Biochemist: The target is an Amycolatopsis transcriptional regulator with an XRE-family HTH domain: MHEATPELGAALRAARKNAHWGVRELARRVGVHPAVISSWELGHRTPKPLDVAGILGALGVVGEQRQWILRMALTADLDRSLPGG

The starting binder is an antibody Fv, numbered sequentially along each chain: VH: DVQLQESGPSLVKPSQTLSLTCSVTGDSVSRRYWSWIRKFPGNRLEYMGYVDFLGETFYNPSLKSRISITRDTSKNQYYLDLNSVTTEDTATYYCANGGLSYWGQGTLVTVSA VL: DIVLTQSPATLSVTPGNSVSLSCRASQSVNWFLHWYQQKSHESPRLLIKYVDTRDSGIPSRFRGRGRGTRFRLSINSVETEDFGMYFCQQRGYGNTTFGGGTKLEIK

The two are predicted to dock like this:
Amino acid sequence: MHEATPELGAALRAARKNAHWGVRELARRVGVHPAVISSWELGHRTPKPLDVAGILGALGVVGEQRQWILRMALTADLDRSLPGG
Amino acid sequence: DVQLQESGPSLVKPSQTLSLTCSVTGDSVSRRYWSWIRKFPGNRLEYMGYVDFLGETFYNPSLKSRISITRDTSKNQYYLDLNSVTTEDTATYYCANGGLSYWGQGTLVTVSA
Amino acid sequence: DIVLTQSPATLSVTPGNSVSLSCRASQSVNWFLHWYQQKSHESPRLLIKYVDTRDSGIPSRFRGRGRGTRFRLSINSVETEDFGMYFCQQRGYGNTTFGGGTKLEIK
Repeated sequence: MHEATPELGAALRAARKNAHWGVRELARRVGVHPAVISSWELGHRTPKPLDVAGILGALGVVGEQRQWILRMALTADLDRSLPGG
Repeated sequence: DVQLQESGPSLVKPSQTLSLTCSVTGDSVSRRYWSWIRKFPGNRLEYMGYVDFLGETFYNPSLKSRISITRDTSKNQYYLDLNSVTTEDTATYYCANGGLSYWGQGTLVTVSA
Repeated sequence: DIVLTQSPATLSVTPGNSVSLSCRASQSVNWFLHWYQQKSHESPRLLIKYVDTRDSGIPSRFRGRGRGTRFRLSINSVETEDFGMYFCQQRGYGNTTFGGGTKLEIK
């Protein structure tokens, strides 16, 4: 698996920490179990682009930073959906 | 493992076009962002631009009238063309992925009469 | 463009000592700040992504911190292999930009 999923997870964790939110609060706001947030941030699972959009919306991430993370999410989703390396 | 390798001339005359190729193995050029970066004498790094997985480009505004980044997905390569070069374009040129986590070895291009 | 100002330009250190390198942005880059190492005759190597997350295989003596406009890279107990150039890089706004670099050299 290429580096897209761990990089996406690191970006999401950084976004949450920058907003001063805990994992449980983010999980509640986006409607998933806290373990799901943790697994996404650690790169153990790849969130769908819609899940990423929801997280970024909840955290107030806008503009070019939002677009960059969403592009990363699309790349990670393509890696999961296609045969590769 | 993703690997990138730059190739092209090491010497280019002023006013000509500098053309470089990046050959990619271990990943598909069609699936990712791919970047060009250069390092001037004196260790200054400059991001030049990228081509994305849709074939769309972004160029550093300081270069936008002179730069072209293209790709050939059948050869798994992407390219840099820099027009109307001067001695100030002398630098080591690197190809890299969009996240700048995989870099080629770099190729020194000297612009000299 | 966002200007990244690194200081000092050169840092001389005896192996075994710890150092801290500074990167300051002309406007907030939030957490979109990364650190690269470039040794002589090598390509840049990603060290730290998103302020404080080490890339795979990077030794724990490298630590990043900061937010907004002020960022630091710490290297605990500098080893001889650590000498070289260090660059910060942002991709938070518009064009990607790099800092001017800090040269870490033996004292």

Where do they meet?

Structural biologist: Mainly along target helices. One stretch offers A10, A11 and A14 beside K17 and N18; another runs from E64 past W68 and R71 to D79. All structures and binding outcomes here are computed predictions, not measurements. Each variant faces the best design so far, the parent sequence, and replaces it only if better.

Biochemist: Light-chain Y50 lies against target A10, A11 and A14. Is Y50E favourable for binding?

Structural biologist: No, it is predicted to be unfavourable, with no reliable placement on the target. An alanine patch probably suits an aromatic ring better than a charge.

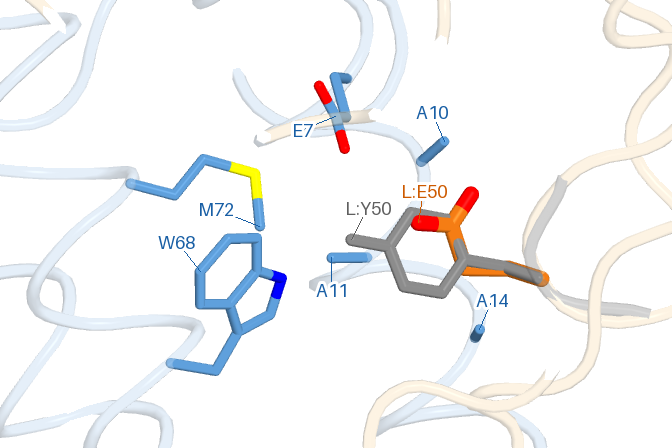
Light-chain Y50E overlaid on the parent pose near target A10, A11 and A14, with the old side chain gray, the new orange and the target blue. The close-ups each come from a single predicted structure, whose polar contacts are dashed; a bond that most other predictions lack is treated as absent in the text.

Biochemist: Heavy-chain R32 touches target T75 and pairs with D79. Light-chain F32 contacts target Q65, W68 and I69, while light-chain G94's backbone bonds to E64. Would heavy-chain R32G with light-chain F32Y and G94Y outcompete the parent sequence?

Structural biologist: No, it would be expected to lose. Its pose is uncertain, and no single substitution can be blamed.

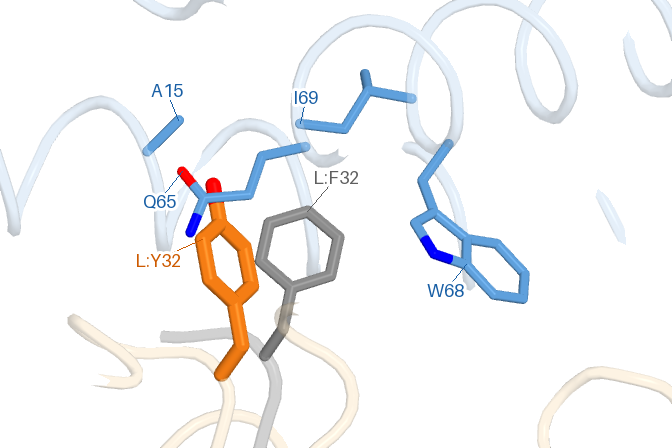
Light-chain F32Y near target Q65, W68 and I69.

Biochemist: Light-chain Y93 grazes target E64. How does Y93N alter recognition?

Structural biologist: Predicted recognition is essentially unchanged. Asparagine also grazes E64, suggesting the ring adds little.

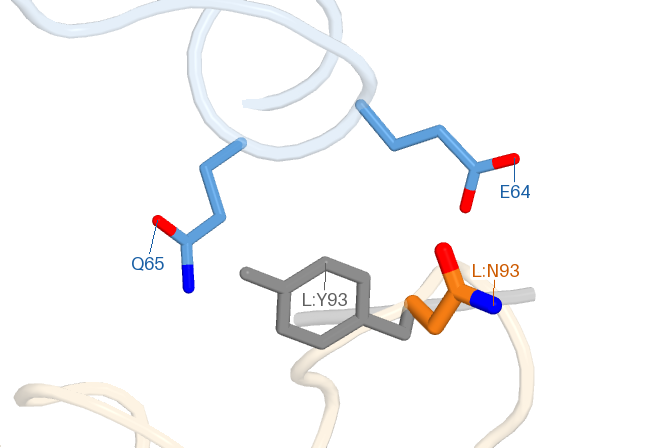
Light-chain Y93N beside target E64 and Q65.

Biochemist: Heavy-chain Y33 contacts target W68, and light-chain N30 hydrogen-bonds to target Q65. After heavy-chain Y33Q with light-chain N30G, F32Y and G94Y, is binding more or less avid?

Structural biologist: More avid, by prediction, so this becomes the parent sequence. Heavy-chain Q33 still meets target W68. Light-chain Y32 contacts target A14 and Q65, while light-chain G30 and Y94 skim N18 and E64 respectively. Light-chain W31 trades target A15 and V61 for K17. That loop may sit better, though no substitution is isolated.

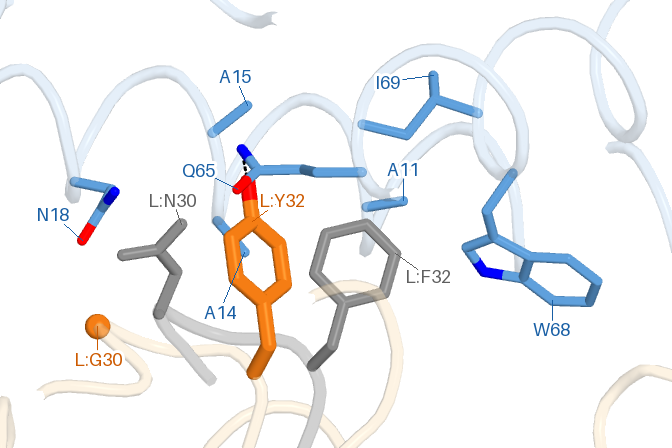
Light-chain F32Y and N30G near target A14, N18 and Q65.

Biochemist: Heavy-chain R32 pairs with target D79, light-chain R91 contacts target W68, and light-chain R54 and Y93 lack stable contacts. How does heavy-chain R32G with light-chain R54L, R91S and Y93N change affinity?

Structural biologist: It lowers predicted affinity sharply, leaving no dependable pose. Shortening two contacting arginines together may remove too much support.

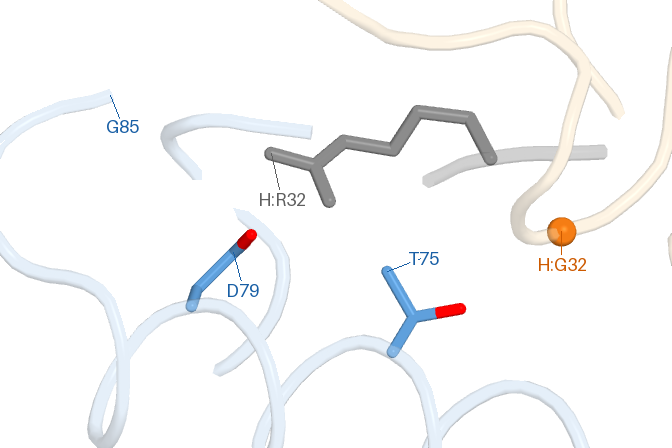
Heavy-chain R32G near target T75 and D79.

Biochemist: Light-chain D55 has no lasting target contact. Is D55E predicted to bind better?

Structural biologist: No, comparably. Glutamate keeps the charge and likewise finds no partner.

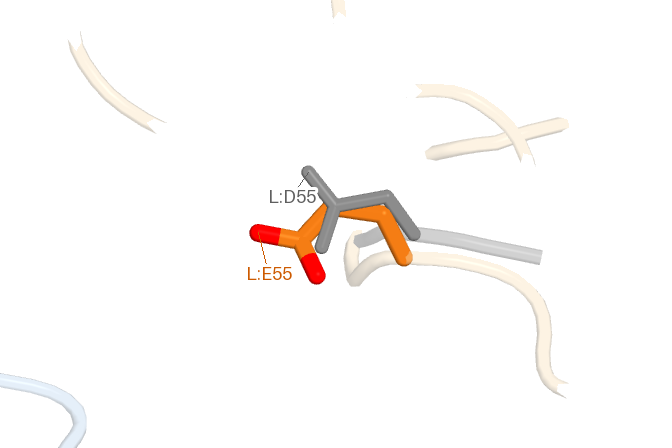
Light-chain D55E, with no target residue close enough to draw.

Biochemist: Consider heavy-chain R32M, F58V and Y102F with light-chain G92D. The arginine pairs with target D79, the glycine brushes Q65, and neither aromatic holds a contact. Is this favourable?

Structural biologist: No, it is predicted to be strongly unfavourable, with placement unresolved. Losing a salt bridge while adding an acid near target E64 may spoil the charge match.

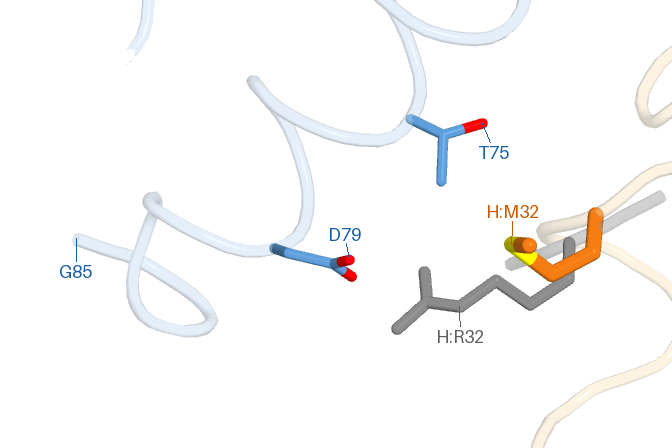
Heavy-chain R32M near target T75 and D79.

Biochemist: Heavy-chain Y50 hydrogen-bonds to target R71. Light-chain G30 skims target N18, and light-chain W31 covers A14, K17 and N18. Would heavy-chain Y50T with light-chain G30N and W31T outcompete the parent sequence?

Structural biologist: No, the prediction has it losing. No clear pose emerges, but threonines are probably too short to replace both rings.

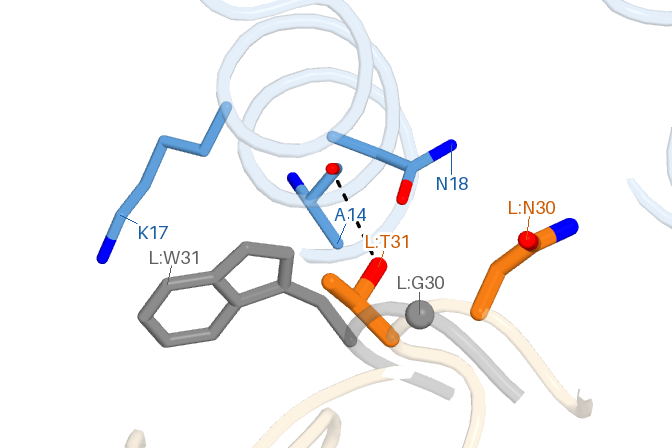
Light-chain W31T and G30N near target A14, K17 and N18.

Biochemist: Heavy-chain G99 grazes target E7 and W68, while light-chain V51 holds no contact. How does heavy-chain G99S with light-chain V51A and W31L, at that same tryptophan, alter recognition?

Structural biologist: Modelled recognition improves, and all three carry forward. Serine hydrogen-bonds to target E7. Leucine rests against target K17 and N18, its backbone bonding to N18, while alanine stays unengaged. Light-chain R67 gains bonds to the target's K17 and N18 backbones and packs against H20. These gains plausibly outweigh two losses: light-chain Y32 leaves target A14, and light-chain D52 loses a salt bridge to target R13.

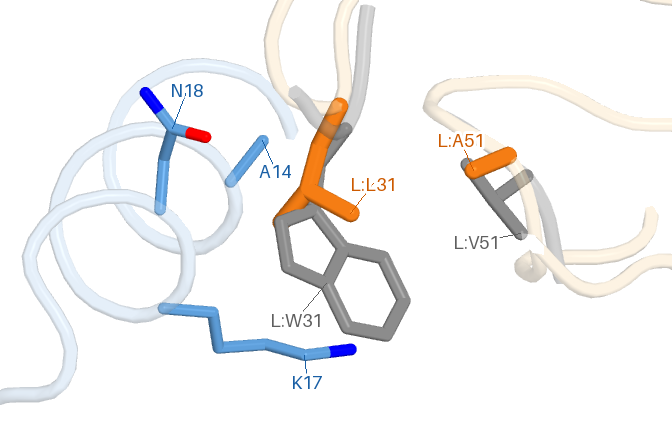
Light-chain W31L and V51A with target A14, K17 and N18.

Biochemist: Heavy-chain S99 now bonds to target E7, heavy-chain G98 brushes W68, and heavy-chain S101 brushes H2 and E7. After G98E, S99D and S101N, is binding more or less avid?

Structural biologist: Far less avid in the prediction, without a trustworthy pose. Target E7 probably repels the two new acids.

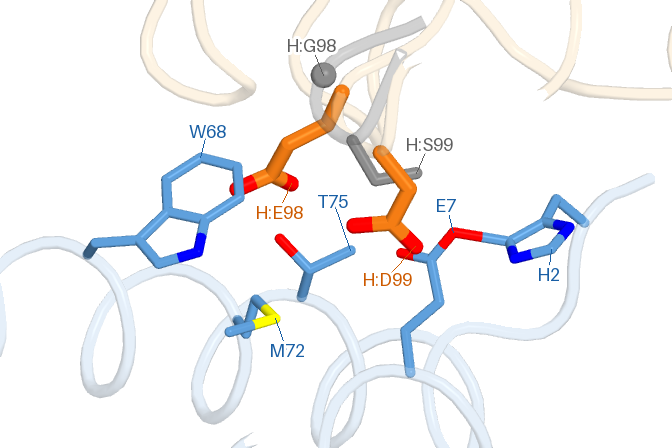
Heavy-chain S99D and G98E overlaid on the parent pose near target E7 and W68.

Biochemist: Light-chain Y32 and R91 contact target Q65 and W68 respectively. How do light-chain Y32A and R91G, with heavy-chain S101A, change affinity?

Structural biologist: Computed affinity falls steeply. The geometry is uncertain, but removing two large side chains likely hollows out the interface.

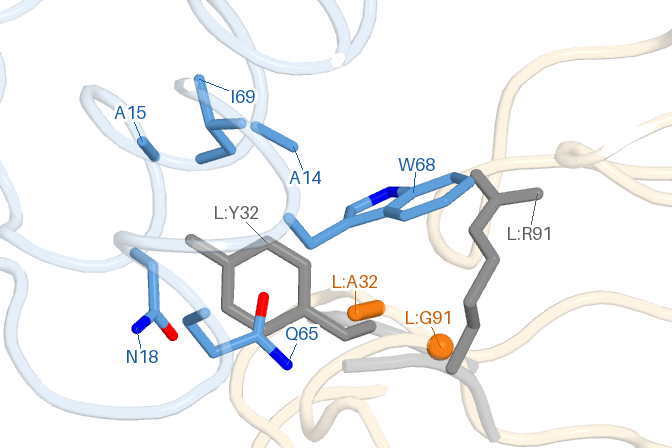
Light-chain Y32A and R91G overlaid on the parent pose near target Q65 and W68.

Biochemist: Heavy-chain Y50 and S99 bond to target R71 and E7, and light-chain L31 meets K17 and N18. Is heavy-chain Y50G and S99N plus light-chain L31Y predicted to be better?

Structural biologist: No, worse. Asparagine keeps the E7 bond, the new tyrosine covers target A14, K17 and N18, and light-chain Y93 gains target E64, W68 and R71. However, glycine loses R71, and light-chain R67 loses its bond to target K17. Those hydrogen bonds may matter more than the added contacts.

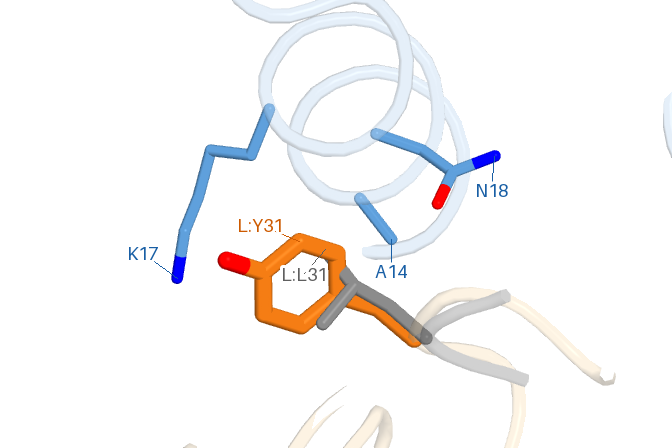
Light-chain L31Y beside target A14, K17 and N18.

Biochemist: Heavy-chain Q33 skims target W68 and R71. Light-chain G30 and K49 graze target N18 and A10, while light-chain Y32 contacts Q65. Is heavy-chain Q33M with light-chain G30N, Y32N and K49W favourable?

Structural biologist: No, the prediction is unfavourable. Methionine packs against target W68, tryptophan against P6, E7 and A10, and light-chain N30 against N18. Light-chain Y50 and R91 also reach target E7. Yet light-chain N32 scarcely reaches target Q65, and light-chain L31 loses its backbone bond, which may outweigh those gains.

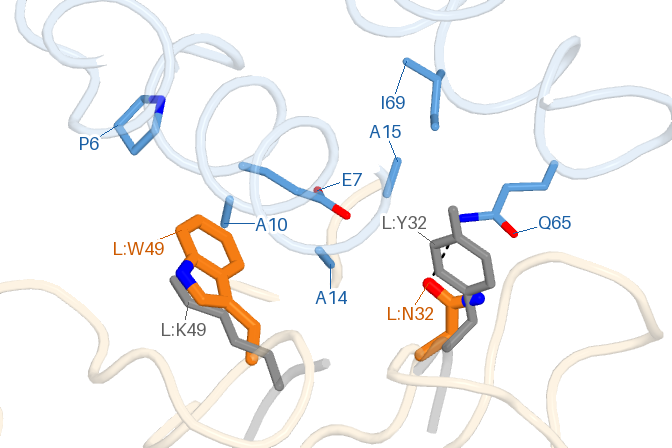
Light-chain K49W and Y32N near target P6, E7, A10 and Q65.

Biochemist: Heavy-chain R32 contacts target T75 and D79, heavy-chain Y102 meets H2, and light-chain Y32 meets Q65. Would heavy-chain R32Y and Y102L with light-chain Y32L outcompete the parent sequence?

Structural biologist: No, it is expected to lose heavily, and has no settled pose. Losing the light-chain ring is again a suspect, though the other substitutions may contribute.

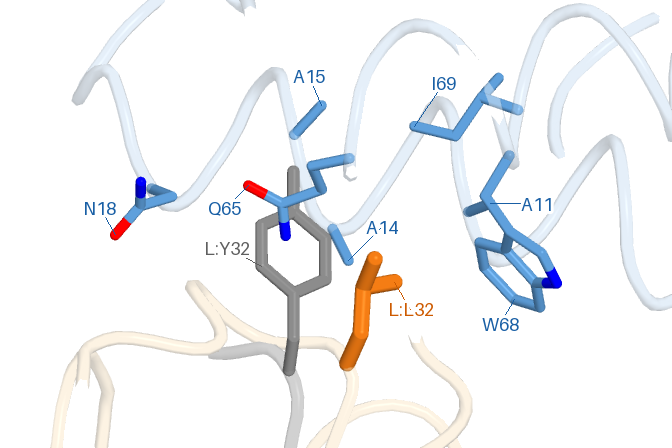
Light-chain Y32L near target A14, Q65 and W68.

Biochemist: Light-chain G92 brushes target E64 and Q65, while light-chain R54 and N95 hold no contacts. How do light-chain R54L, G92M and N95S alter recognition, together with heavy-chain R32G at the D79 salt bridge?

Structural biologist: Modelled recognition is about unchanged. Glycine only skims target T75, methionine brushes E64 and Q65, and the other two remain unengaged. Heavy-chain Y50 gains target W68, and light-chain Y94's backbone bonds to E64. The salt bridge appears dispensable here, perhaps because these gains compensate.

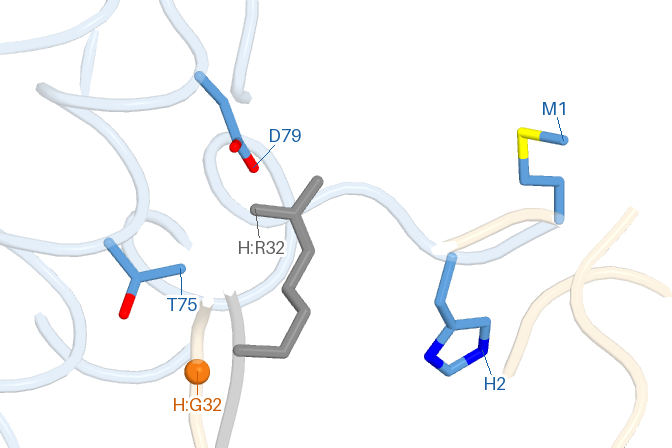
Heavy-chain R32G with target T75 and D79.

Biochemist: After light-chain G92M alone, at that glancing contact with target E64 and Q65, is binding more or less avid?

Structural biologist: More avid, as computed, and it joins the parent sequence. Methionine itself still only grazes both. Light-chain Y94 gains the backbone bond to target E64, while light-chain R91 leaves W68. Replacing flexible glycine may help indirectly by steadying the loop.

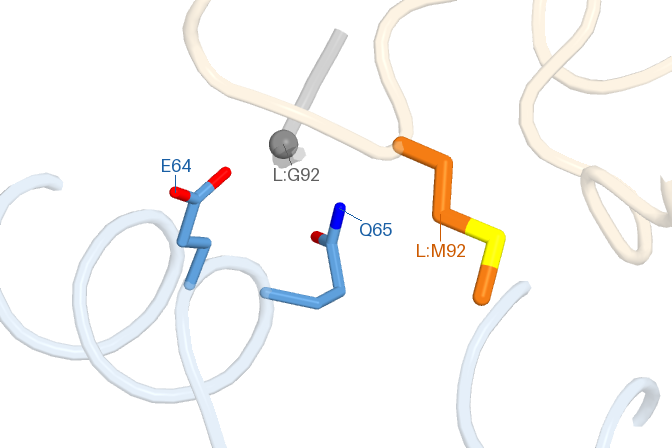
Light-chain G92M beside target E64 and Q65.

Biochemist: Heavy-chain Q33 contacts target W68, light-chain L31 holds K17 and N18, and light-chain M92 skims E64 and Q65. How does heavy-chain Q33E with light-chain L31K and M92G change affinity?

Structural biologist: Predicted affinity drops greatly, with no reliable placement. Besides undoing the helpful methionine, this puts lysine near target K17 and an acid near W68, both plausibly poor matches.

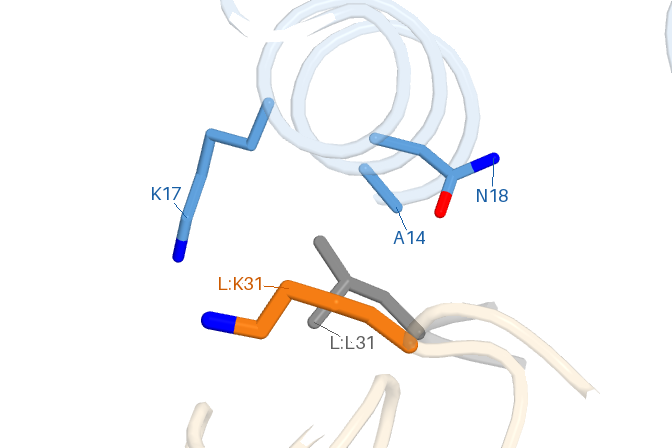
Light-chain L31K overlaid on the parent pose near target K17 and N18.

Biochemist: Heavy-chain G26 has no stable contact, heavy-chain S99 bonds to target E7, and light-chain Y94 engages E64. Is heavy-chain G26F and S99T plus light-chain Y94F predicted to be better?

Structural biologist: Yes, better, and all three are kept. Heavy-chain F26 stays unengaged, and threonine preserves the E7 bond. Light-chain F94 retains its backbone bond and packs across target E64, Q67, W68 and R71. Heavy-chain R31 bonds to target P83's backbone, and light-chain R91 regains W68. Dropping the hydroxyl may let the ring settle closer, though its contribution is not isolated.

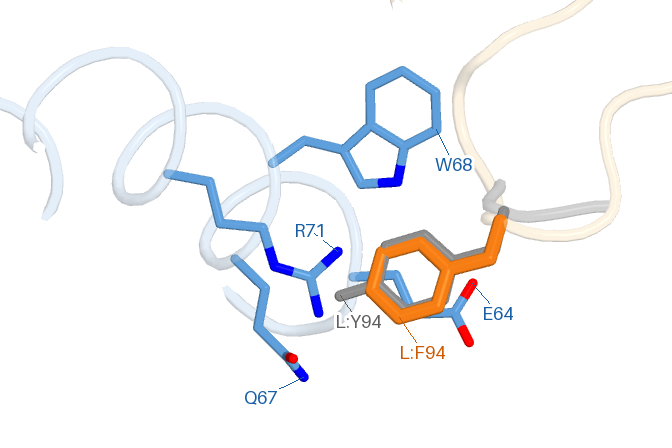
Light-chain Y94F among target E64, Q67, W68 and R71.

Biochemist: Which design is best overall?

Structural biologist: That last variant, with a confidently modelled interface and predicted binding far better than the start: VH: DVQLQESGPSLVKPSQTLSLTCSVTFDSVSRRQWSWIRKFPGNRLEYMGYVDFLGETFYNPSLKSRISITRDTSKNQYYLDLNSVTTEDTATYYCANGTLSYWGQGTLVTVSA VL: DIVLTQSPATLSVTPGNSVSLSCRASQSVGLYLHWYQQKSHESPRLLIKYADTRDSGIPSRFRGRGRGTRFRLSINSVETEDFGMYFCQQRMYFNTTFGGGTKLEIK

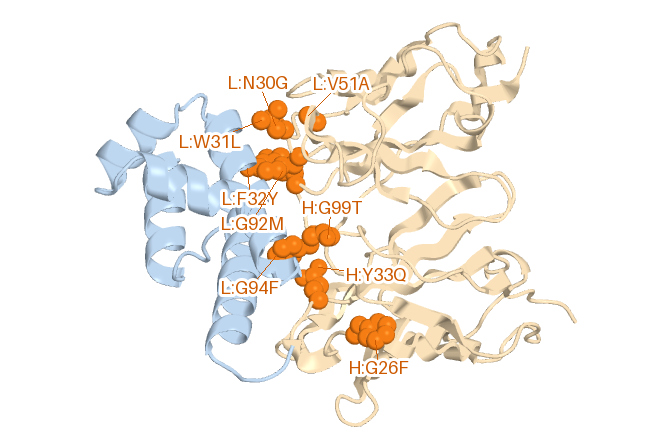
The whole final complex, with the target pale blue, the binder pale orange and side chains differing from the start as orange spheres.

Biochemist: What does this target want from a binder?

Structural biologist: In the light chain, the predictions favour aromatics: Y50 on the target's alanine patch, Y32 against target Q65, and F94 beside R91 at target W68. They also favour light-chain M92 over glycine, and light-chain L31, D52 and R67 for packing and polar bonds around target K17, N18 and H20.

In the heavy chain, they favour small hydroxyl residues at 99 and 101 for target E7, tyrosine at 50 for target R71, and phenylalanine at 53 against target L74 and T75. Heavy-chain R31 and R32 pair with target D79, although R32 can be lost in one combination.

They disfavour charge on the alanine patch, like charges near target E7, E64 or K17, and small replacements for contacting rings. Most of that evidence comes from combined substitutions, and extra contacts alone do not ensure better predicted binding.